# Nanobody variants against UPF0250 protein Galf_2081

The target is UPF0250 protein Galf_2081, from Betaproteobacteria: MNTTPQMPVIPESESLVEYPSDFPLKIFGLQHPELAQCVLEVVTRHAPDFEAASMEMRASKTAKYISLTCTIRATSRKQLDAVYQDLVDHPLVKMVL

The starting nanobody, numbered sequentially along its chain, is: QLQLVESGGGLVQAGGSMRLSCAASGTGIIGIRGWHRQAPGKQRELVARIDLMRATYDDSVKGRFTISRDNTKNTVYLQMNSLKVEDTAVYYCAASAVDLEGGIEIYDYWGQGTQVTVSS

Predicted complex (target, then binder):
């Protein structure tokens, strides 16, 4: 099956997104002992109601990367922009989806 | 596996404008797109980067270059205005994507490059 590559988009361009809503942030970073703590600190700064125990973690096949999923209660586009910006600026974070 | 194909390069006079395109095909979830350039005798350098929310630029091109994307075509663009002779380089598009097989591996992909020559 030859599928088109997916580029996830925030539905901002359609103006149909309702807030608040649960929004899964997928963070891919280097396998590093501090990554989860750093991500948690950024996420909690922008979404103070986020529960650390709800963070999901998966390791890559080669153990070079880990994936963290933080489902936050998103309250605005400004909040989403801010958390994305702080995550992608972090040296241990490779990509946020 | 992704393939990236650049187009739009060529010869342009200093002060002119040019738009590069980079179409992606294949499989994967692309989280980062970018443009790099390599001038003769120099190391490849990042020019512009776009993720889901934000575009960022090297200081040397801020205000002159704009990266944008059209997700319906899986294509990113680099609009280059007020071109200078110093912008002469091979321009490469790049993408970082999550492999759909076997987990959460991240791979970096590169296009073959397109020559941009700015003449005085």
């Amino acid at each position: 099956m030859n599928t088109t590559p997916q580029m996830p988009v925030i539905p901002e361009s359609e103006s149909l997104v309702e807030y608040p809503s649960d929004f899964p942030l997928k963070i891919f970073g280097l396998q590093h002992p501090e990554l989860a703590q750093c991500v948690l600190e950024v996420v909690t700064r922008h979404a103070p109601d986020f529960e650390a125990a709800s963070m999901e973690m998966r390791a890559s096949k080669t153990a070079k990367y880990i994936s963290l999923t933080c489902t936050i209660r998103a309250t605005s586009r400004k909040q989403l922009d801010a958390v994305y910006q702080d995550l992608v600026d972090h040296p241990l974070v490779k990509m946020v989806l | 596996q992704l393939q990236l194909v650049e187009s739009g390069g060529g010869l342009v006079q200093a002060g002119g404008s040019m738009r590069l395109s980079c179409a992606a095909s294949g499989t994967g979830i692309i989280g980062i797109r970018g443009w790099h350039r390599q001038a003769p005798g120099k190391q490849r350098e990042l020019v512009a980067r776009i993720d889901l929310m934000r575009a960022t630029y090297d200081d040397s091109v801020k205000g002159r270059f704009t990266i944008s994307r059209d997700n319906t075509k899986n294509t990113v663009y680099l609009q280059m205005n007020s071109l200078k002779v110093e912008d002469t380089a091979v321009y490469y598009c790049a993408a970082s994507a999550v492999d759909l097989e076997g987990g959460i591996e991240i791979y970096d992909y590169w296009g073959q490059g397109t020559q941009v020559t700015v003449s005085s």

All structures and effects on binding described here are computed predictions, not laboratory measurements.

## Contacts across the CDR loops

Trial 1, R54->H/S96->W/I104->S, scores far below the starting design. The variant cannot be placed reliably, so only the old contacts offer clues. In CDR3, I104 lies against target F28, R58, A59, S60, I66 and S67, a surface that serine is probably too small to cover. In CDR2, R54 forms a salt bridge with target D89, which a shorter, mostly neutral histidine is unlikely to keep.

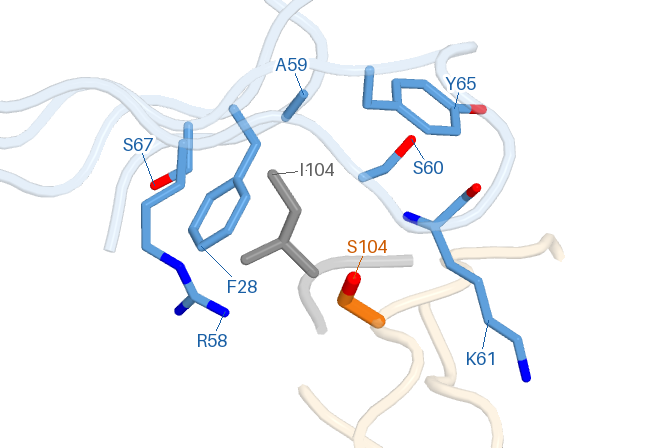
I104->S overlaid on the earlier pose, with the old side chain gray, the new one orange and target residues, including F28, R58 and S67, blue. Here and below, any dashes link polar atoms that lie close in one sampled model; a bond that most other predictions lack is treated as absent in the text.

Trial 2 makes G26->Y/I32->L in CDR1 and ranks far worse than the start. G26 only grazes the target's N-terminal residues, while I32 rests on target M95. No dependable complex emerges. Tyrosine may restrict a flexible loop, or leucine's different branching may fit M95 poorly.

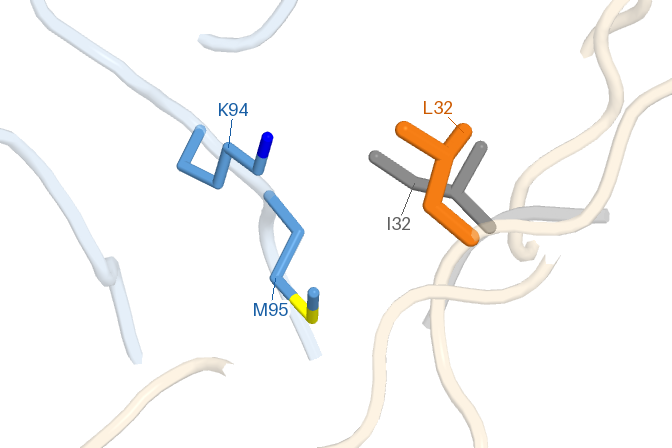
I32->L beside target K94 and M95.

With L52->R/Y107->I, trial 3 also falls far below the start, and its placement is uncertain. L52 in CDR2 sits among target P8, Y84 and L97, a largely nonpolar patch that may not accommodate a long, charged arginine. Y107 has no consistent target contact, so any effect there is probably indirect.

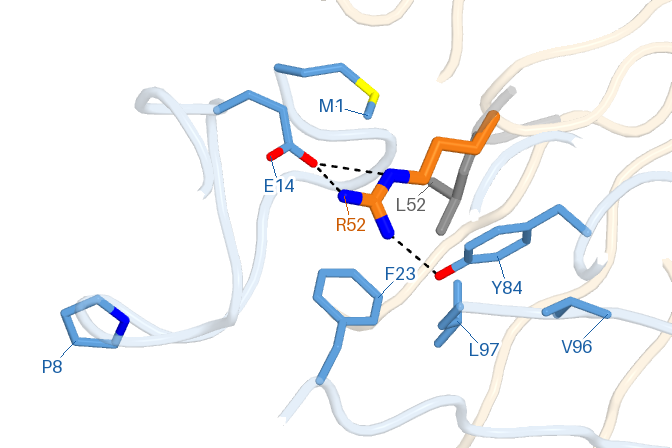
L52->R with nearby target residues, including P8, Y84 and L97.

Trial 4, G28->V/I30->S/M53->Q, ranks much lower, leaving the start as the working design. Originally, binder G28 and I30 form backbone hydrogen bonds with target Q6, I30 touches target P5 and M7, and M53 lies against target I10, R77, D81 and Y84. The variant has no trustworthy pose. Valine may strain CDR1, while the two polar replacements give up hydrophobic surface.

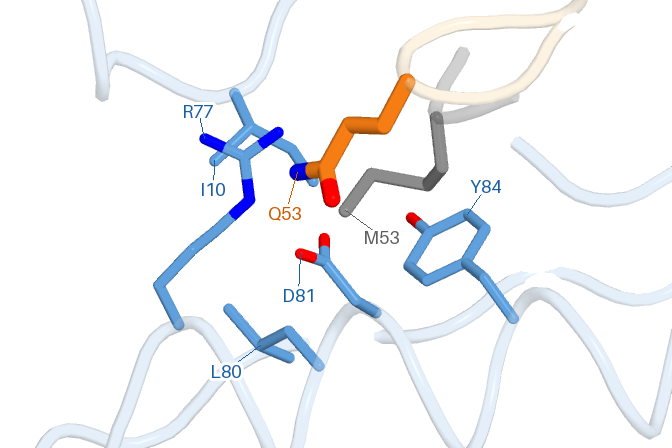
M53->Q overlaid on the earlier pose, near target I10, R77, D81 and Y84.

## CDR3 and the target's strands

In trial 5, L52->E/I104->W/I106->L scores far above the start and becomes the working design. W104 keeps the isoleucine's partners, adds target Y65, and hydrogen-bonds to the target backbone at R58, A59 and K61. L106 retains target Y65 and K94 and trades F28 for M95. As the pose shifts, the backbone of binder E101 bonds to target K61, E52 is left without a steady partner, and the binder loses contacts with target P5 and Q6. The broad indole ring plausibly outweighs these losses, although its contribution is not isolated.

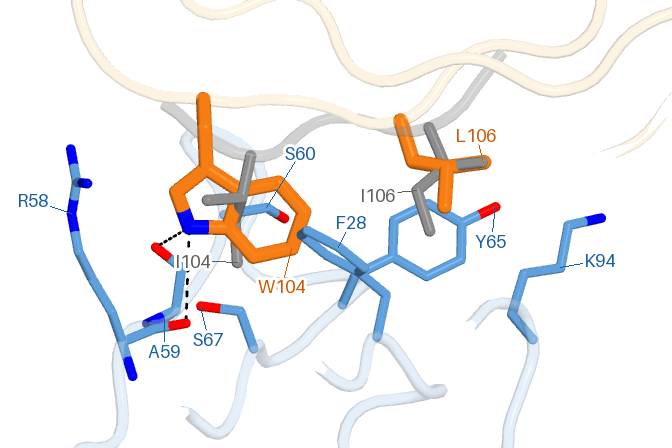
I104->W and I106->L among target F28, R58, A59, Y65 and K94.

Trial 6 introduces I30->L/E105->T and ranks far worse than the new working design. E105 hydrogen-bonds to target S60 and T62 and to the backbone of K61 and T62, whereas T105 merely leans on K61. Threonine probably lacks the reach and the acceptor atoms for that network. Binder position 30 only brushes target L97 in either form, but the pose moves and I32 comes off target M95.

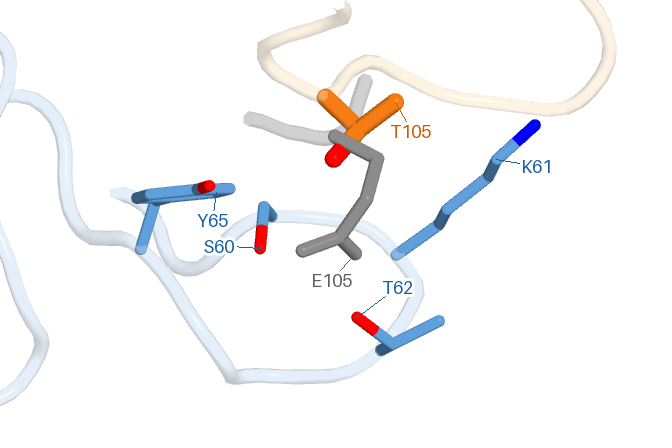
E105->T next to target S60, K61, T62 and Y65.

D51->Y/G103->L, in trial 7, scores far below the working design. Both original residues make only glancing contact, D51 with target V88 and G103 with target R58 and K61. With no reliable pose for the variant, the contacts do not explain the drop, though extra bulk could distort either loop.

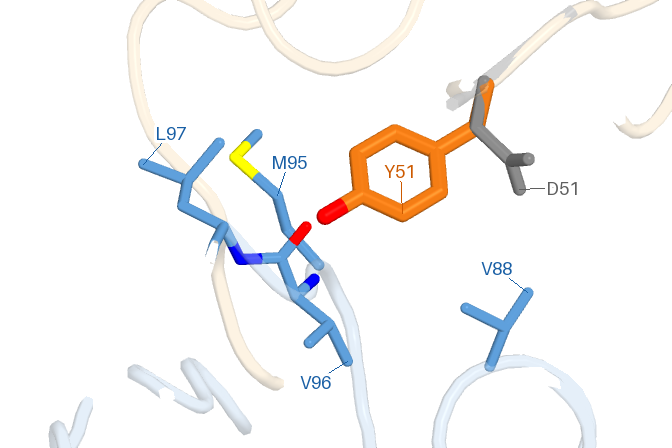
D51->Y overlaid on the earlier pose, near target V88, M95, V96 and L97.

Trial 8, S96->L/L100->Y, ranks higher, and both substitutions are carried forward. Where serine hardly reaches target K94 and M95, L96 settles against both, which suggests a good match to the methionine and the lysine's hydrocarbon stem. Y100 just reaches target F28, whereas L100 has no regular partner. Binder R54 and E105 also gain packing against target Q85 and Y65, respectively. Either substitution may contribute.

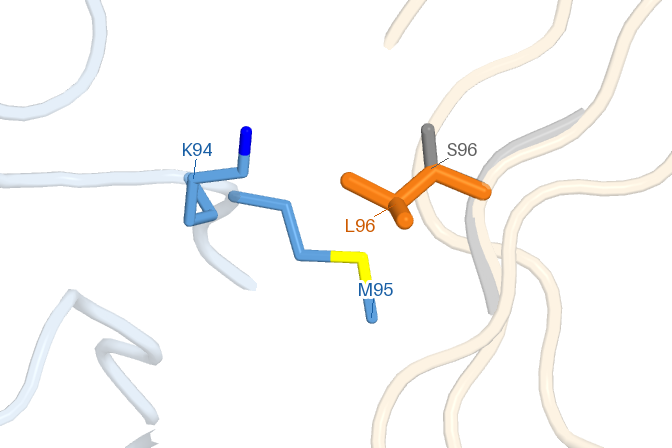
S96->L beside target K94 and M95, with the old binder overlaid on the new pose.

Trial 9 tests V98->A/D99->Q, which ranks much lower than this working design. V98 spans target F28 and M95, and alanine holds neither. Position 99 has no steady contact before or after. In the shifted pose, binder I30 finds target F28, but I29, I32 and M53 lose target L97, M95 and D81, respectively. Valine may therefore help seat the neighbouring loops.

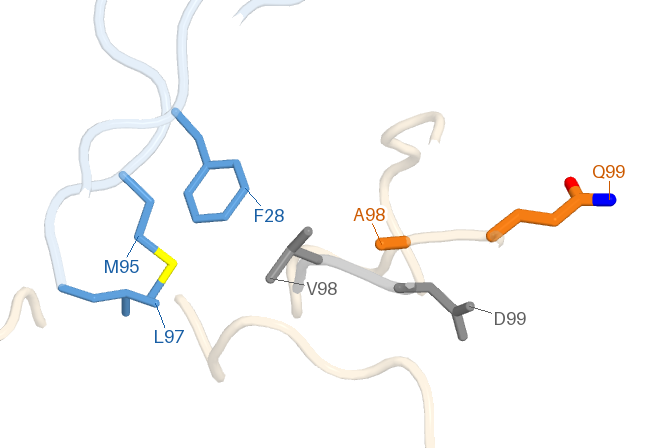
V98->A and D99->Q with target F28, M95 and L97.

## CDR2 and the tip of CDR3

For trial 10, R54->F/W104->S scores far below the working design and gives no credible pose. Phenylalanine cannot reproduce the side-chain hydrogen bond from R54 to target Q85. Serine removes the ring that covers target F28, R58 to S60 and Y65 to S67. Two separate parts of the interface are probably disturbed at once.

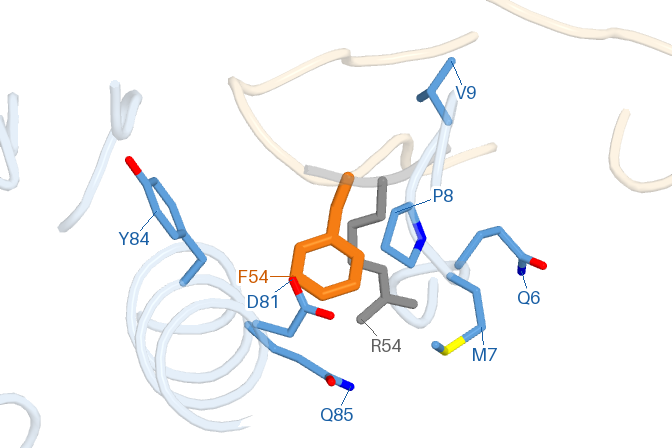
R54->F with target residues including M7, D81, Y84 and Q85.

Trial 11, A55->W/W104->D, likewise ranks far worse, with its placement unresolved. A55 only skims target M7, and there may be no room there for tryptophan. Aspartate at 104 might seem suited to nearby target R58 and K61, but the tryptophan's contacts suggest that this site favors broad packing over charge pairing.

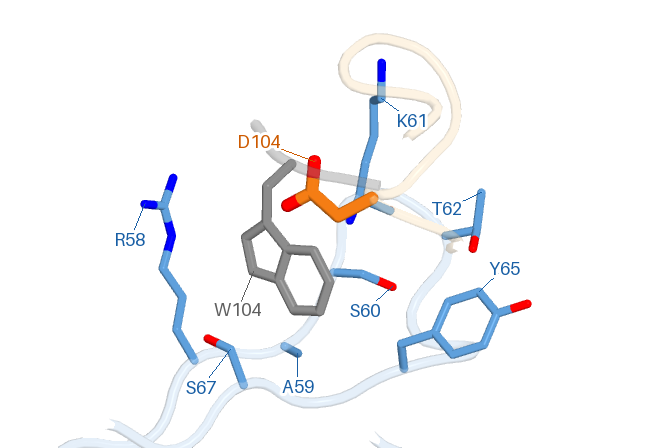
W104->D overlaid on the earlier pose, near target R58, S60, K61 and Y65.

In trial 12, G31->R/R54->I/G102->Q ranks much lower than the working design. R31 gains contact with target M95, but the pose changes and binder I32 and L106 both lose that residue, as though arginine displaces them. I54 gives up the hydrogen bond to target Q85 without finding another partner. Q102, like the glycine, only grazes target K61.

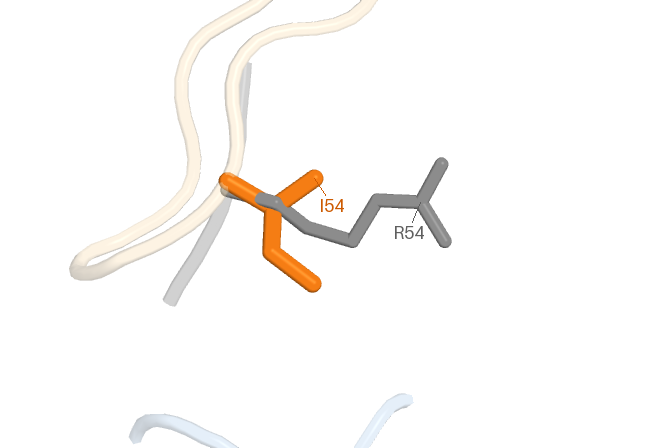
R54->I with the old binder overlaid on the new pose and no target residue close enough to be drawn.

## The surface around target F28, Y84 and L97

Trial 13 swaps isomers in CDR1, I29->L/I30->L, and scores far below the working design. L29 loses target L97, while L30 moves onto target F28 and M95. In the altered pose, binder V98 loses both of those residues and I32 loses M95. Binder D51 gains target V88, but R33 comes close to the like charge of target K94. Branching alone appears able to rearrange this patch, with new contacts coming at the expense of existing ones.

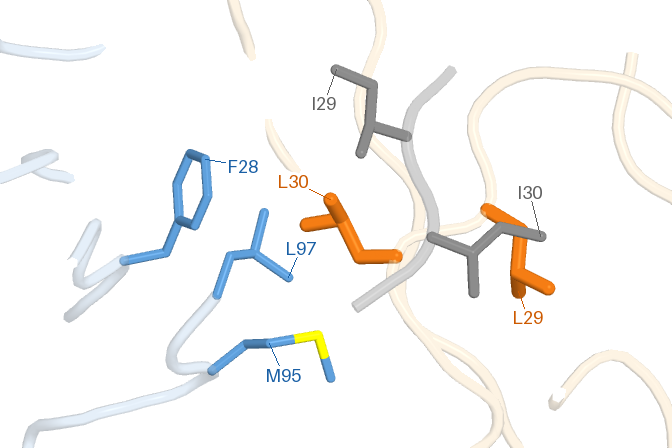
I29->L and I30->L near target F28, M95 and L97.

A55->T/W104->F/L106->I ranks far worse in trial 14, despite looking conservative, and no pose is well supported. Phenylalanine is smaller than tryptophan and lacks the ring NH that can bond to the backbone of target A59. Isoleucine may fit differently where L106 meets target F28, Y65, K94 and M95, although the starting design accommodates it. The part played by T55 is unclear.

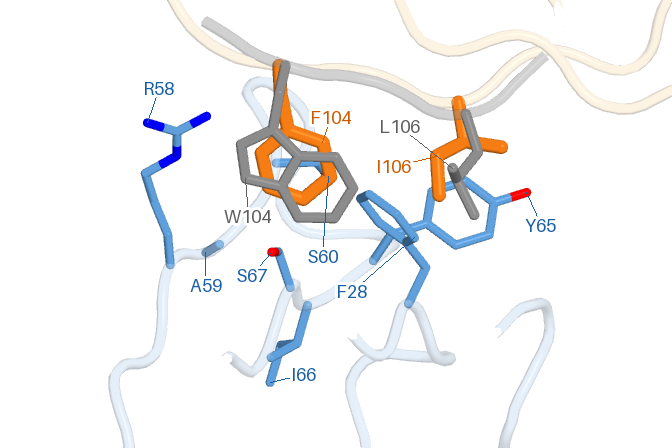
W104->F and L106->I with target F28, R58, A59, Y65 and S67.

Trial 15, R33->W/E52->L, ranks better and becomes the working design. Leucine, the starting residue at 52, keeps the glutamate's backbone hydrogen bond and packing with target Y84 and adds target L97, a sensible match for a nonpolar side chain. The pose shifts, and binder L106 loses target M95. Neither arginine nor tryptophan at 33 contacts the target steadily, but an indirect benefit there cannot be excluded.

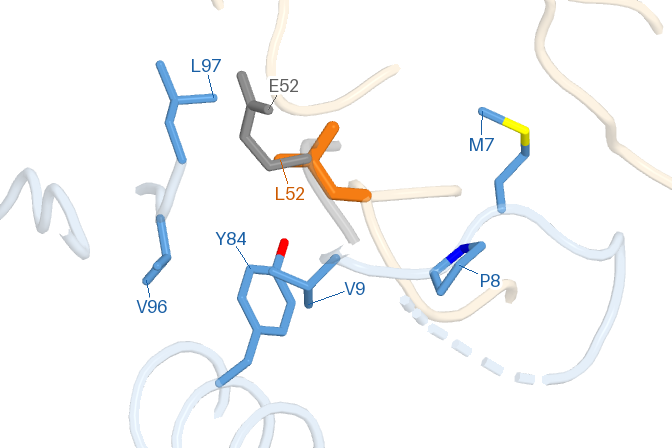
E52->L among target residues including P8, Y84 and L97.

## CDR3 and the target loop around K61

With L52->F/W104->Y, trial 16 scores far below the updated working design. F52 keeps target L97 but loses Y84. Y104 rests only on target R58 and S60, without the tryptophan's hydrogen bonds or its wider coverage. Nearby, binder Y100 gains target F28, G103 replaces E101 in bonding to target K61, and E105 moves its packing from target Y65 to K61. These adjustments evidently fail to compensate, which suggests that side-chain shape matters beyond simply having a ring.

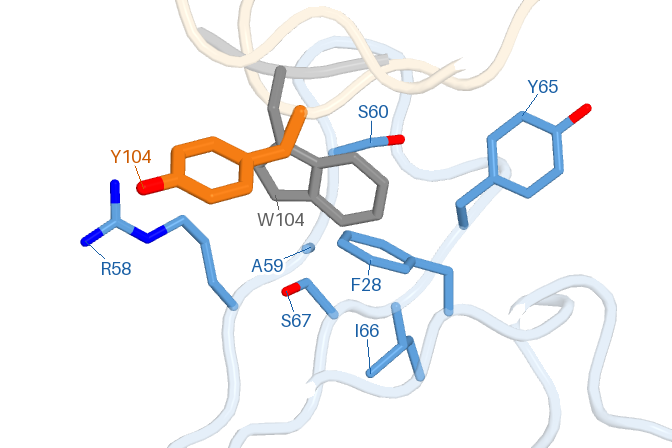
W104->Y beside target F28, R58, S60 and Y65.

Trial 17, Y100->V/E105->G, ranks lower. Glycine has no side chain to hydrogen-bond with target S60, K61 and T62, and V100 loses the tyrosine's faint contact with target K26 and F28. The backbone bond to target K61 passes from binder E101 to G102. Losing the carboxylate is the likelier cause, and the largely intact interface elsewhere may explain why the drop is not larger.

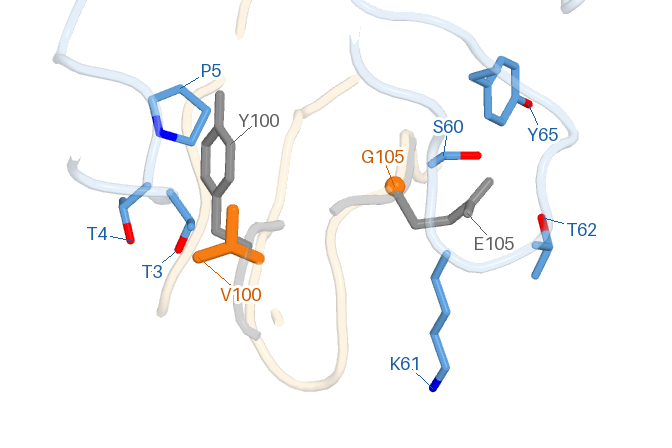
E105->G and Y100->V with target residues including S60, K61, T62 and Y65.

In trial 18, W104->I/E105->M/L106->W ranks far worse than the working design and cannot be positioned with confidence. Isoleucine at 104 is tolerated in the start but covers less of the target than tryptophan. Here it comes with a methionine that cannot replace the glutamate's hydrogen bonds, and with a bulky ring that may crowd the place of L106 against target F28 and Y65.

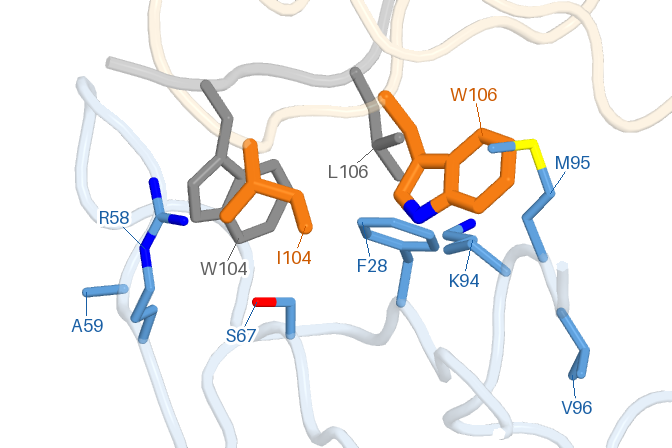
W104->I and L106->W overlaid on the earlier pose, near target F28, R58, K94 and M95.

Trial 19 makes M53->S/E105->K and scores far below the working design, without a dependable pose. Serine probably forfeits the packing of M53 on target D81 and Y84. Lysine puts a positive hydrogen-bond donor where the target loop appears to favor an acceptor, and it may also repel target K61.

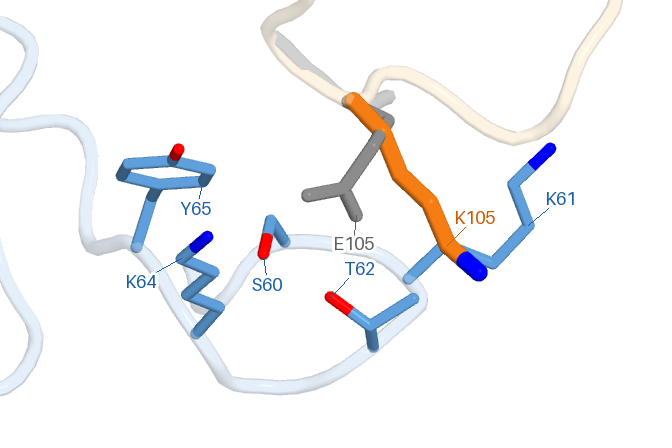
E105->K overlaid on the earlier pose, near target S60, K61, T62 and K64.

## The whole interface

The best design overall comes from trial 15 and ranks far above the start. It carries R33->W/S96->L/L100->Y/I104->W/I106->L, with position 52 back at leucine.

Its sequence is: QLQLVESGGGLVQAGGSMRLSCAASGTGIIGIWGWHRQAPGKQRELVARIDLMRATYDDSVKGRFTISRDNTKNTVYLQMNSLKVEDTAVYYCAALAVDYEGGWELYDYWGQGTQVTVSS

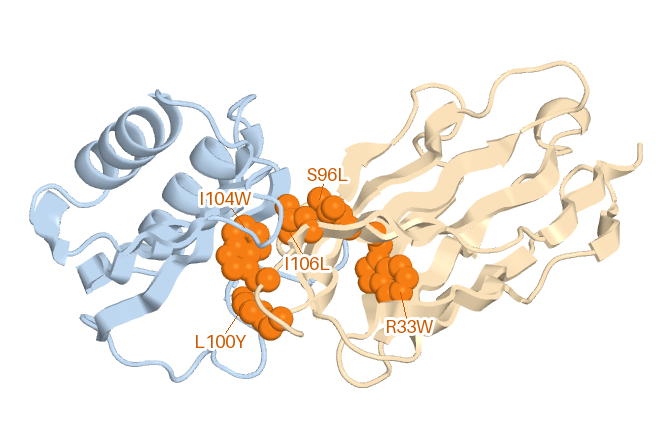
The final complex, with the target pale blue, the binder pale orange and side chains that differ from the start shown as orange spheres.

The predictions favor a CDR3 that combines broad packing with hydrogen bonds. Tryptophan at binder 104 covers target F28, R58 to S60 and Y65 to S67, while glutamate at 105 bonds to the target loop from S60 to T62. Medium-sized aliphatic residues fill the adjoining surface: binder L106 on target F28 and Y65, V98 on F28 and M95, and L96 on K94 and M95. In CDR1, isoleucines at 29 and 32 meet target L97 and M95.

On the target's helix, the predictions favor nonpolar L52 and M53 from CDR2 against target Y84, with arginine at 54 forming a salt bridge to target D89. Binder W33 and Y100 are retained without a clear contact role.

The lower-ranked variants suggest avoiding smaller or differently shaped residues at binder 104, loss or reversal of the charge at 105, replacement of R54, and trimming of M53 or V98. They also caution against bulk in place of loop glycines and against treating leucine and isoleucine as interchangeable in CDR1. Because every trial combines substitutions, these position-by-position preferences remain inferences from the predicted complexes.